Minibinder against an Ig-like domain-containing protein from Gammaproteobacteria

Target sequence, possibly one domain of the full protein: MDARKSLFATLAIAACFATGAVYAGPAVTVTFKHVGSADSDEAKYIITNSNETSTNMNASPKPDTTVDAGARDSYRVQSNISPDMNYASVRYTIGSKTCAFSTTYSNTIGAGGVKVPKWNKSATPSGGATCTATITSTNFSTHEWAVQFTMK
Starting binder sequence: LSRFQEIANFFQTFYDNNKDEIEKSSKSKSAKTAYEKAQSLLEEYKDSDSDEAADELIDALKEFIREFRREQ

Computed backbone of the complex, before any changes:
Amino acid sequence: MDARKSLFATLAIAACFATGAVYAGPAVTVTFKHVGSADSDEAKYIITNSNETSTNMNASPKPDTTVDAGARDSYRVQSNISPDMNYASVRYTIGSKTCAFSTTYSNTIGAGGVKVPKWNKSATPSGGATCTATITSTNFSTHEWAVQFTMK
Amino acid sequence: LSRFQEIANFFQTFYDNNKDEIEKSSKSKSAKTAYEKAQSLLEEYKDSDSDEAADELIDALKEFIREFRREQ
Repeated sequence: MDARKSLFATLAIAACFATGAVYAGPAVTVTFKHVGSADSDEAKYIITNSNETSTNMNASPKPDTTVDAGARDSYRVQSNISPDMNYASVRYTIGSKTCAFSTTYSNTIGAGGVKVPKWNKSATPSGGATCTATITSTNFSTHEWAVQFTMK
Repeated sequence: LSRFQEIANFFQTFYDNNKDEIEKSSKSKSAKTAYEKAQSLLEEYKDSDSDEAADELIDALKEFIREFRREQ
């Protein structure tokens, strides 16, 4: 690649980065833990819908496609939709077991006329899975949060 | 994905996180009206990459969330 293309690529990256941050809300740090026994099949990260597609696009690093029994994976998810909103939606399988996990942040006007931050989480099991979701921390200055999802 | 579609994905994720509570609150006229407004905007603007359409949807969703929380 010649030097002129490299310079244009550098400028474009800088411009995209600046425009990409305009509507960013607080990030969520997601930790997925495979808490199955040592002889359990690996967990597989799968994408089945638009919410899960966008979560993967907004994740850094990208979720690992597999997670061995007793192991974990962690990634930071940040959408660029509004300073007052963010979400993550992820799905894992262990054999025929499925866990659908999600978490949201919203910062909207409460009863006193002042914005009130709220964090939610969900874990939906199927196929005999055991799925948990726990908000493990919130930062009341930045509104960034951490969530732990477990599966067996 | 456009900003509008990302907001639509947020709405779906928020609904899934609060499904039981939202379905119980659907009897409130103000919360139902706000929900229907948000759904109407989703259909009207579903392929938009306009920041104005995105901001309109955000405002409708914030109104829905506010009304939904008021019933909690």

Binding was never measured: the structures and outcomes below are all computed predictions.

1. The interaction made by the Arg69Pro mutant was predicted to be far weaker than that of the template, here the starting binder. Residue 69 sits near the end of the binder's third helix. Arg69 hydrogen-bonded to the target's Ser106 and Thr108 and to the backbone of Val116, and it lay against Lys118. Pro69 made no steady contact with the target. Proline also tends to disrupt helices, which may have added to the loss. The template stayed as it was.

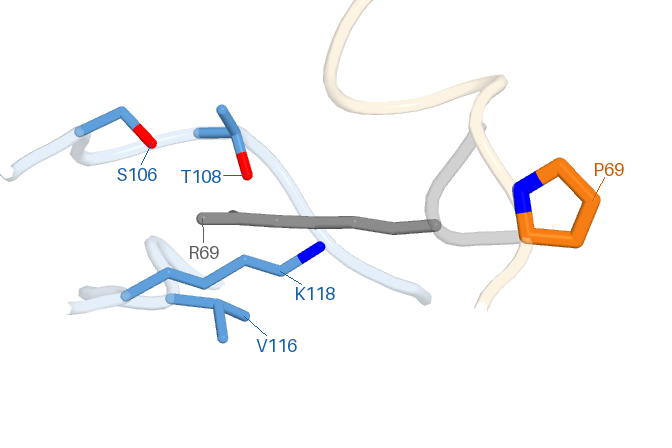
Arg69Pro, with the old side chain in gray, the new one in orange and target residues Ser106, Thr108, Val116 and Lys118 in blue. In every panel, a dashed line is a polar contact in that particular model; the text goes by what most predictions agree on, which may be fewer bonds.

2. With Asn9Ile, the binder was predicted to bind the target more avidly. Residue 9 is on the first helix, facing the target's Ser50, Asn51, Ser54 and Tyr87. Asn9 hydrogen-bonded through its side chain to Ser50, including that residue's backbone, and to Ser54, while its own backbone bonded to Asn51. Ile9 gave up these bonds and packed against all four residues. A nonpolar side chain probably suited this contact, which includes the ring of Tyr87, better than a polar one. Asn9Ile was carried forward into the template.

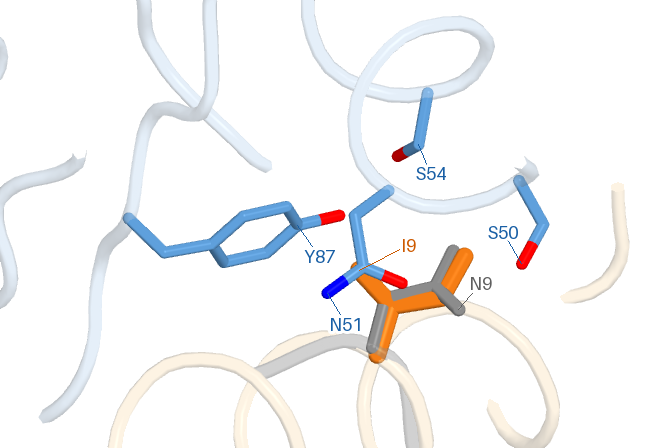
Asn9Ile, with target residues Ser50, Asn51, Ser54 and Tyr87.

3. Scoring the mutant with Leu1Phe, Glu6Ala, Ile7Leu and Arg66Asp suggested poorer predicted binding than the template's. Phe1, in the loop before the first helix, kept Leu1's packing on the target's Ser54 and Met57 and added Ser50 and Thr53. Leu7 packed on Ile81, as Ile7 had. Asp66 still touched Ile109 and gained hydrogen bonds to Thr108 and to the backbone of Ile109. Glu6, however, had hydrogen-bonded to Ser54, Asn58 and Tyr87, and Ala6 cannot do so through its side chain. That loss may explain the decline, though the four mutations were not separated. None was kept.

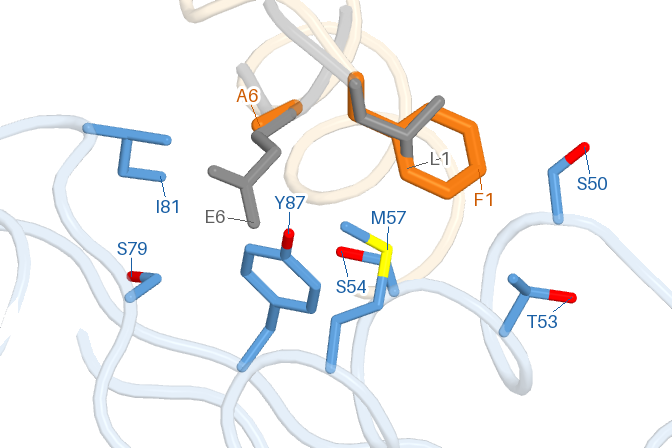
Leu1Phe and Glu6Ala, with target residues Ser50, Thr53, Ser54, Met57, Ser79, Ile81 and Tyr87.

4. With Phe10Met installed, the binder was expected to prove far inferior to the template. Phe10, on the first helix, packed against the target's Ile81, Met85, Asn86, Tyr87 and Thr104. Met10 held on to Ile81, Met85 and Tyr87 but lost Asn86 and Thr104. Methionine is nonpolar too, but it has no aromatic ring, and the narrower contact may reflect that. The template kept Phe10.

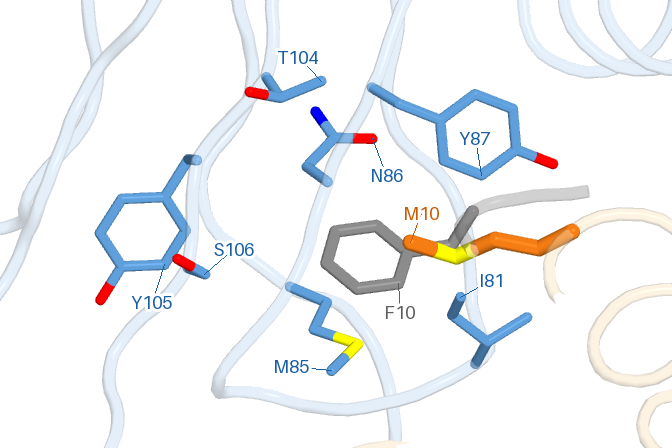
Phe10Met, with target residues Ile81, Met85, Asn86, Tyr87, Thr104, Tyr105 and Ser106.

5. Should the binder carry Phe10His and Leu61Tyr, its affinity for the target was predicted to fall steeply. The model could not place this mutant reliably on the target, so its new contacts cannot be read. In the template, Phe10 made the broad contact described above, while Leu61, on the third helix, only grazed Met85. Histidine is smaller and more polar than phenylalanine, which may have suited this nonpolar contact poorly, but the pair alone does not show which mutation did the harm. Both were dropped.

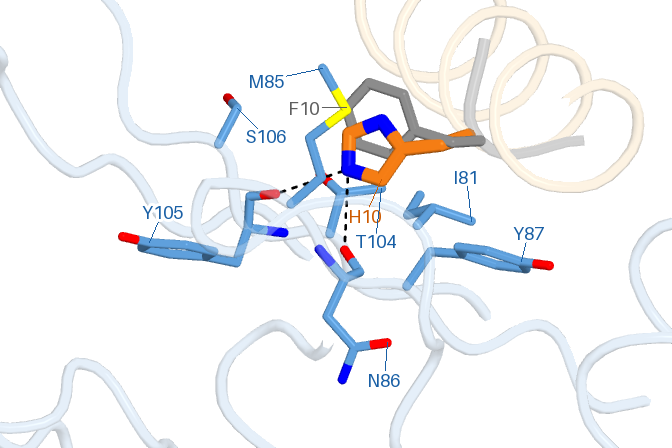
Phe10His, with target residues Ile81, Met85, Asn86, Tyr87, Thr104, Tyr105 and Ser106.

6. The binder carrying Glu6Ile and Gln12Met was predicted to underperform the template by a wide margin. Again no dependable placement on the target emerged. Before the change, Glu6 hydrogen-bonded to Ser54, Asn58 and Tyr87 and packed on Ile81, whereas Gln12, farther along the same helix, had only a marginal contact with Asn51. Isoleucine cannot replace glutamate's side-chain hydrogen bonds, a plausible reason for the fall, although Gln12Met may have contributed. The template was left unchanged.

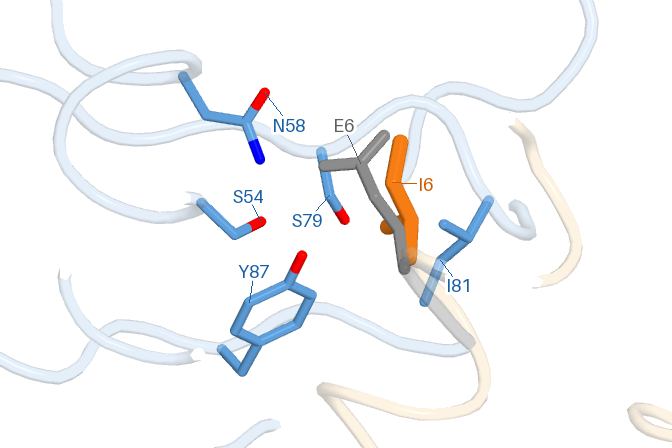
Glu6Ile, laid onto the earlier design's pose, with target residues Ser54, Asn58, Ser79, Ile81 and Tyr87.

7. The interaction made by the mutant with Leu1Ala, Phe10Asn, Gln12Glu and Ile58Ser was predicted to lose much of its strength against the template. Three of the replaced residues had clear nonpolar contacts: Leu1 with the target's Ser54 and Met57, Phe10 with the patch around Met85 and Tyr87, and Ile58, on the third helix, with Met85. Gln12 had little contact to lose. The mutant had no trustworthy pose, so the new contacts are unknown. Shrinking or removing several nonpolar side chains at once probably hurt, but no single mutation can be blamed. All four were discarded.

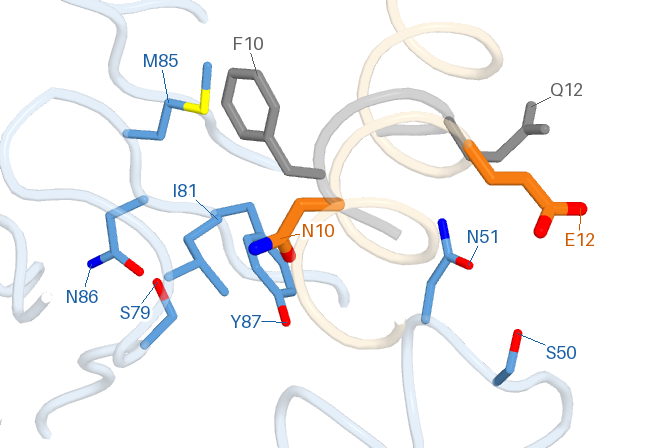
Phe10Asn and Gln12Glu, laid onto the earlier design's pose, with target residues Ser50, Asn51, Ser79, Ile81, Met85, Asn86 and Tyr87.

8. With Lys62Leu, the binder was predicted to bind the target less avidly. Lys62, on the third helix, packed on the target's Asp84, Met85 and Thr108 and formed a salt bridge with Asp84, though it also lay near the like-charged Lys115. Leu62 preserved the packing but, being uncharged, could not form the salt bridge. New packing by Leu61 on Met85 and by Ile65 on Ser106 did not make up the difference. Losing the charge pair is the likely reason. The template retained Lys62.

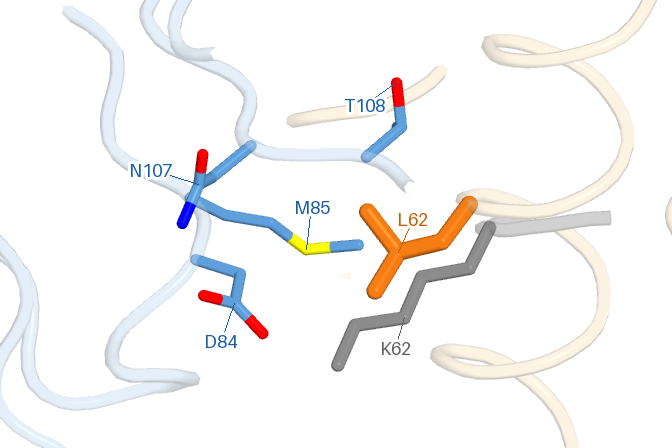
Lys62Leu, with target residues Asp84, Met85, Asn107 and Thr108.

9. Scoring Ile65Tyr suggested far poorer predicted binding to the target. Ile65 is on the third helix and packed on the target's Thr108, as did Tyr65 after the change. Nearby, Lys62 lost its own packing on Thr108. Tyrosine is much bulkier than isoleucine and may have crowded its neighbor, but the contacts only partly account for so large a drop. The mutation was not adopted.

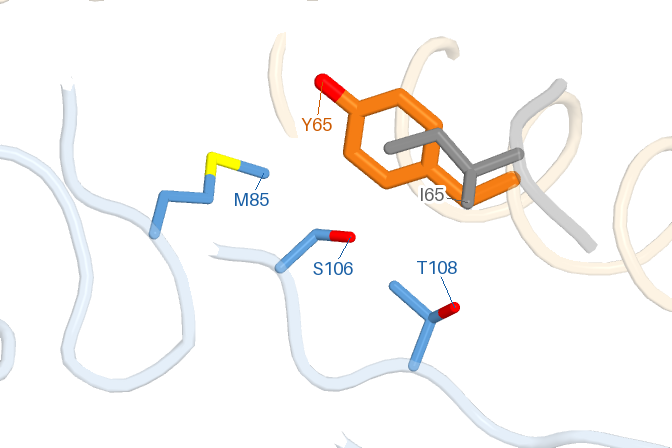
Ile65Tyr, with target residues Met85, Ser106 and Thr108.

10. With Glu6Phe installed, the binder was expected to prove inferior to the template. Phe6 packed on the target's Ser54, Met57 and Ile81, but the hydrogen bonds from Glu6 to Ser54, Asn58 and Tyr87 were gone. Around it, Leu1 lost its packing on Ser54 and Phe10 its packing on Thr104, while Asn17 gained packing on Thr104. The added nonpolar contact apparently did not repay the lost hydrogen bonds. Glu6 remained in the template.

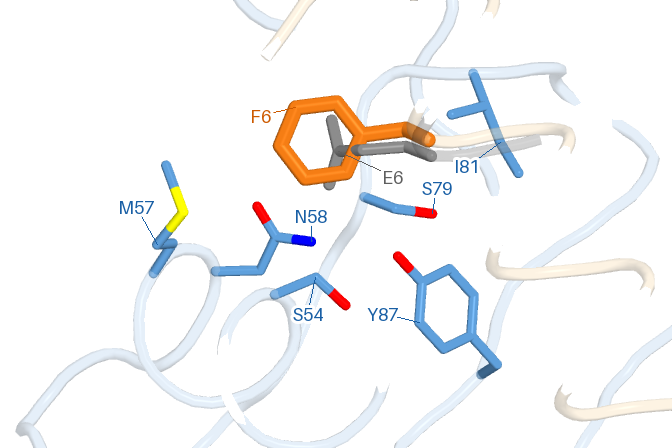
Glu6Phe, with target residues Ser54, Met57, Asn58, Ser79, Ile81 and Tyr87.

11. Should the binder carry Ile9Asn, Gln12Lys, Gln39Lys and Lys62Glu, its affinity for the target was predicted to fall. Asn9 restored the starting residue, along with its hydrogen bonds to Ser50 and Ser54 and its backbone bond to Asn51. Lys12 packed on Asn51, where Gln12 had scarcely made contact. Residue 39, on the second helix, had no steady contact before or after. Glu62 replaced a salt bridge with Asp84 by two negative charges close together, which probably counted against the mutant. The effects of the four mutations cannot be divided, and none was carried forward.

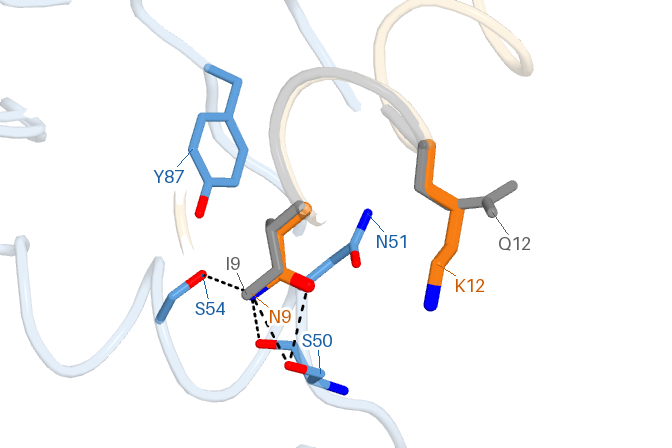
Ile9Asn and Gln12Lys, with target residues Ser50, Asn51, Ser54 and Tyr87.

12. The binder carrying Asn17Lys was predicted to fall far short of the template. Asn17, toward the end of the first helix, hydrogen-bonded to the target's Ser102 and to the backbone of Lys121, and it packed on Asn120. Lys17 had only faint contact with Lys121 and Ser122. Packing by Ile9 on Ser54 and by Thr13 on Tyr87 and Thr104 also disappeared. Placing a positive charge near the target's own Lys121 may have been unfavorable. The template kept Asn17.

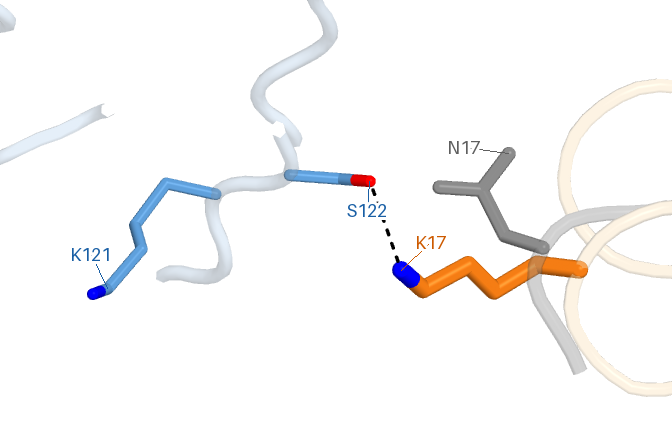
Asn17Lys, with the old binder laid onto the new pose and target residues Lys121 and Ser122.

13. The interaction made by the Phe10His mutant was predicted to be far weaker than the template's. This mutation had appeared earlier alongside Leu61Tyr; here it stood alone, and again the binder could not be placed with confidence. Phe10His was therefore enough for a large predicted loss without any change at residue 61. Histidine's smaller, more polar ring is a likely reason, though the missing pose leaves the new contacts unknown. Phe10 stayed.

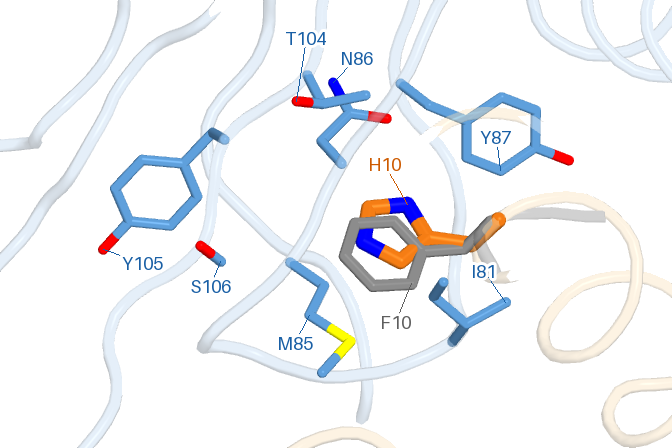
Phe10His, with target residues Ile81, Met85, Asn86, Tyr87, Thr104, Tyr105 and Ser106.

14. With Asn17Ile and Arg69Gln, the binder was predicted to bind the target more avidly. Ile17 gave up Asn17's hydrogen bonds but packed broadly on the target's Ser102, Thr103, Thr104, Asn120 and Ser122. Gln69 kept the packing on Lys118 while losing Arg69's hydrogen bonds to Ser106, Thr108 and the backbone of Val116. Leu61 now packed on Met85. The wider nonpolar contact at residue 17 may have outweighed the lost bonds, but the two mutations were not tested apart. Both entered the template.

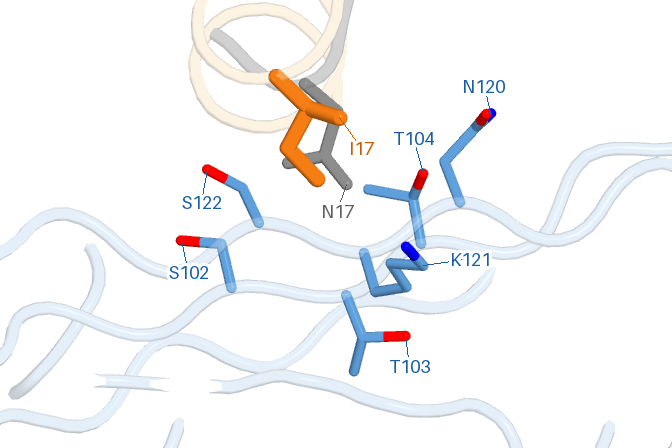
Asn17Ile, with target residues Ser102, Thr103, Thr104, Asn120, Lys121 and Ser122.

15. Scoring Ile58Leu suggested poorer predicted binding to the target. Ile58 and Leu58 both packed on the target's Ser82 and Met85 from the third helix. The two side chains are equally nonpolar and similar in size, differing mainly in where they branch. The listed contacts do not explain the decline. The template kept Ile58.

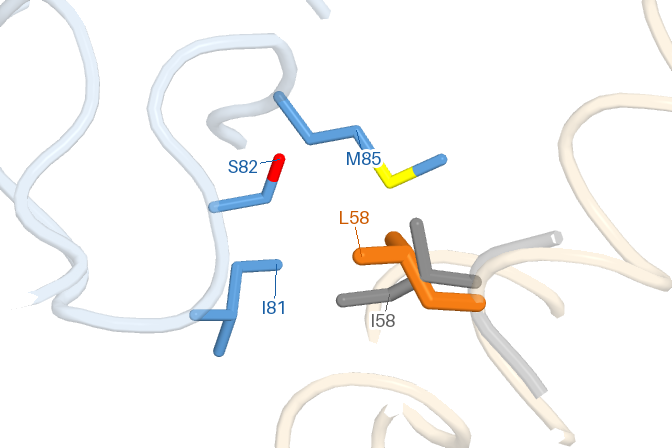
Ile58Leu, with target residues Ile81, Ser82 and Met85.

16. With Leu1Met, Phe14Tyr, Ala38Val and Leu61Ile installed, the binder was expected to prove superior to the template. Met1 packed on the target's Ser54 and Met57, just as Leu1 had, and Ile61 stayed on Met85. Residue 14, on the first helix, remained at the fringe of Thr104, Ser106 and Asn120, and residue 38, on the second, touched nothing steadily. Phe10 lost its packing on Ile81. These contacts do not account for the gain, and it cannot be assigned to any one mutation. All four were carried forward.

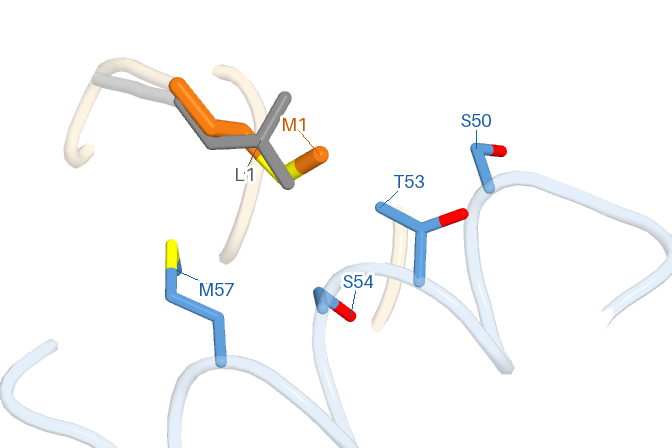
Leu1Met, with target residues Ser50, Thr53, Ser54 and Met57.

This last mutant was the best design overall, with a large predicted improvement over the starting binder. It combined Leu1Met, Asn9Ile, Phe14Tyr, Asn17Ile, Ala38Val, Leu61Ile and Arg69Gln.

Final binder sequence: MSRFQEIAIFFQTYYDINKDEIEKSSKSKSAKTAYEKVQSLLEEYKDSDSDEAADELIDAIKEFIREFQREQ

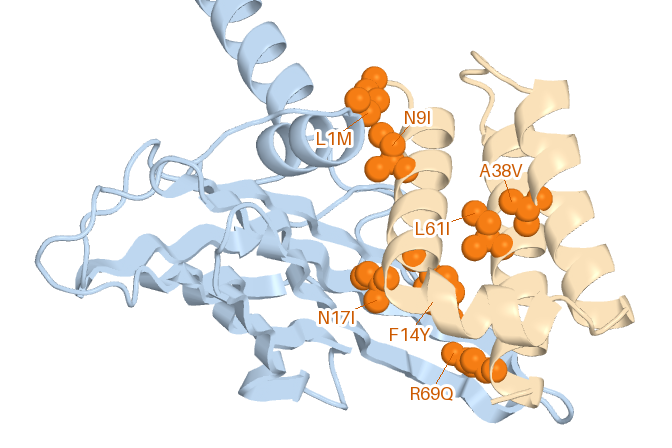
The whole final complex, with the target in pale blue, the binder in pale orange and the side chains that differ from the start as orange spheres.

What this target wants from a binder

The predictions favored a first helix that is mostly nonpolar where it meets the target, with one well-placed acid. Residue 10 carried much of the interface and called for phenylalanine: methionine and histidine each brought a large predicted loss on their own. Residue 9 favored isoleucine over asparagine against Ser50, Asn51 and Tyr87. Residue 17 appeared to favor isoleucine as well, though that mutation arrived together with Arg69Gln; lysine there, near the target's Lys121, fared badly. Residue 6 favored glutamate, whose hydrogen bonds phenylalanine did not make good. Alanine and isoleucine there also accompanied losses, but only in combination with other mutations.

On the third helix, residue 62 favored a positive charge facing Asp84. Leucine weakened the prediction, and glutamate was part of a weaker combination. Residues 58 and 65 favored isoleucine near Met85 and Thr108, even over leucine at 58 and tyrosine at 65. At residue 69, proline is best avoided; glutamine was compatible with a better design despite making fewer hydrogen bonds than arginine. The benefit of the final four mutations remains unassigned, so they offer no firm rule for residues 1, 14, 38 or 61.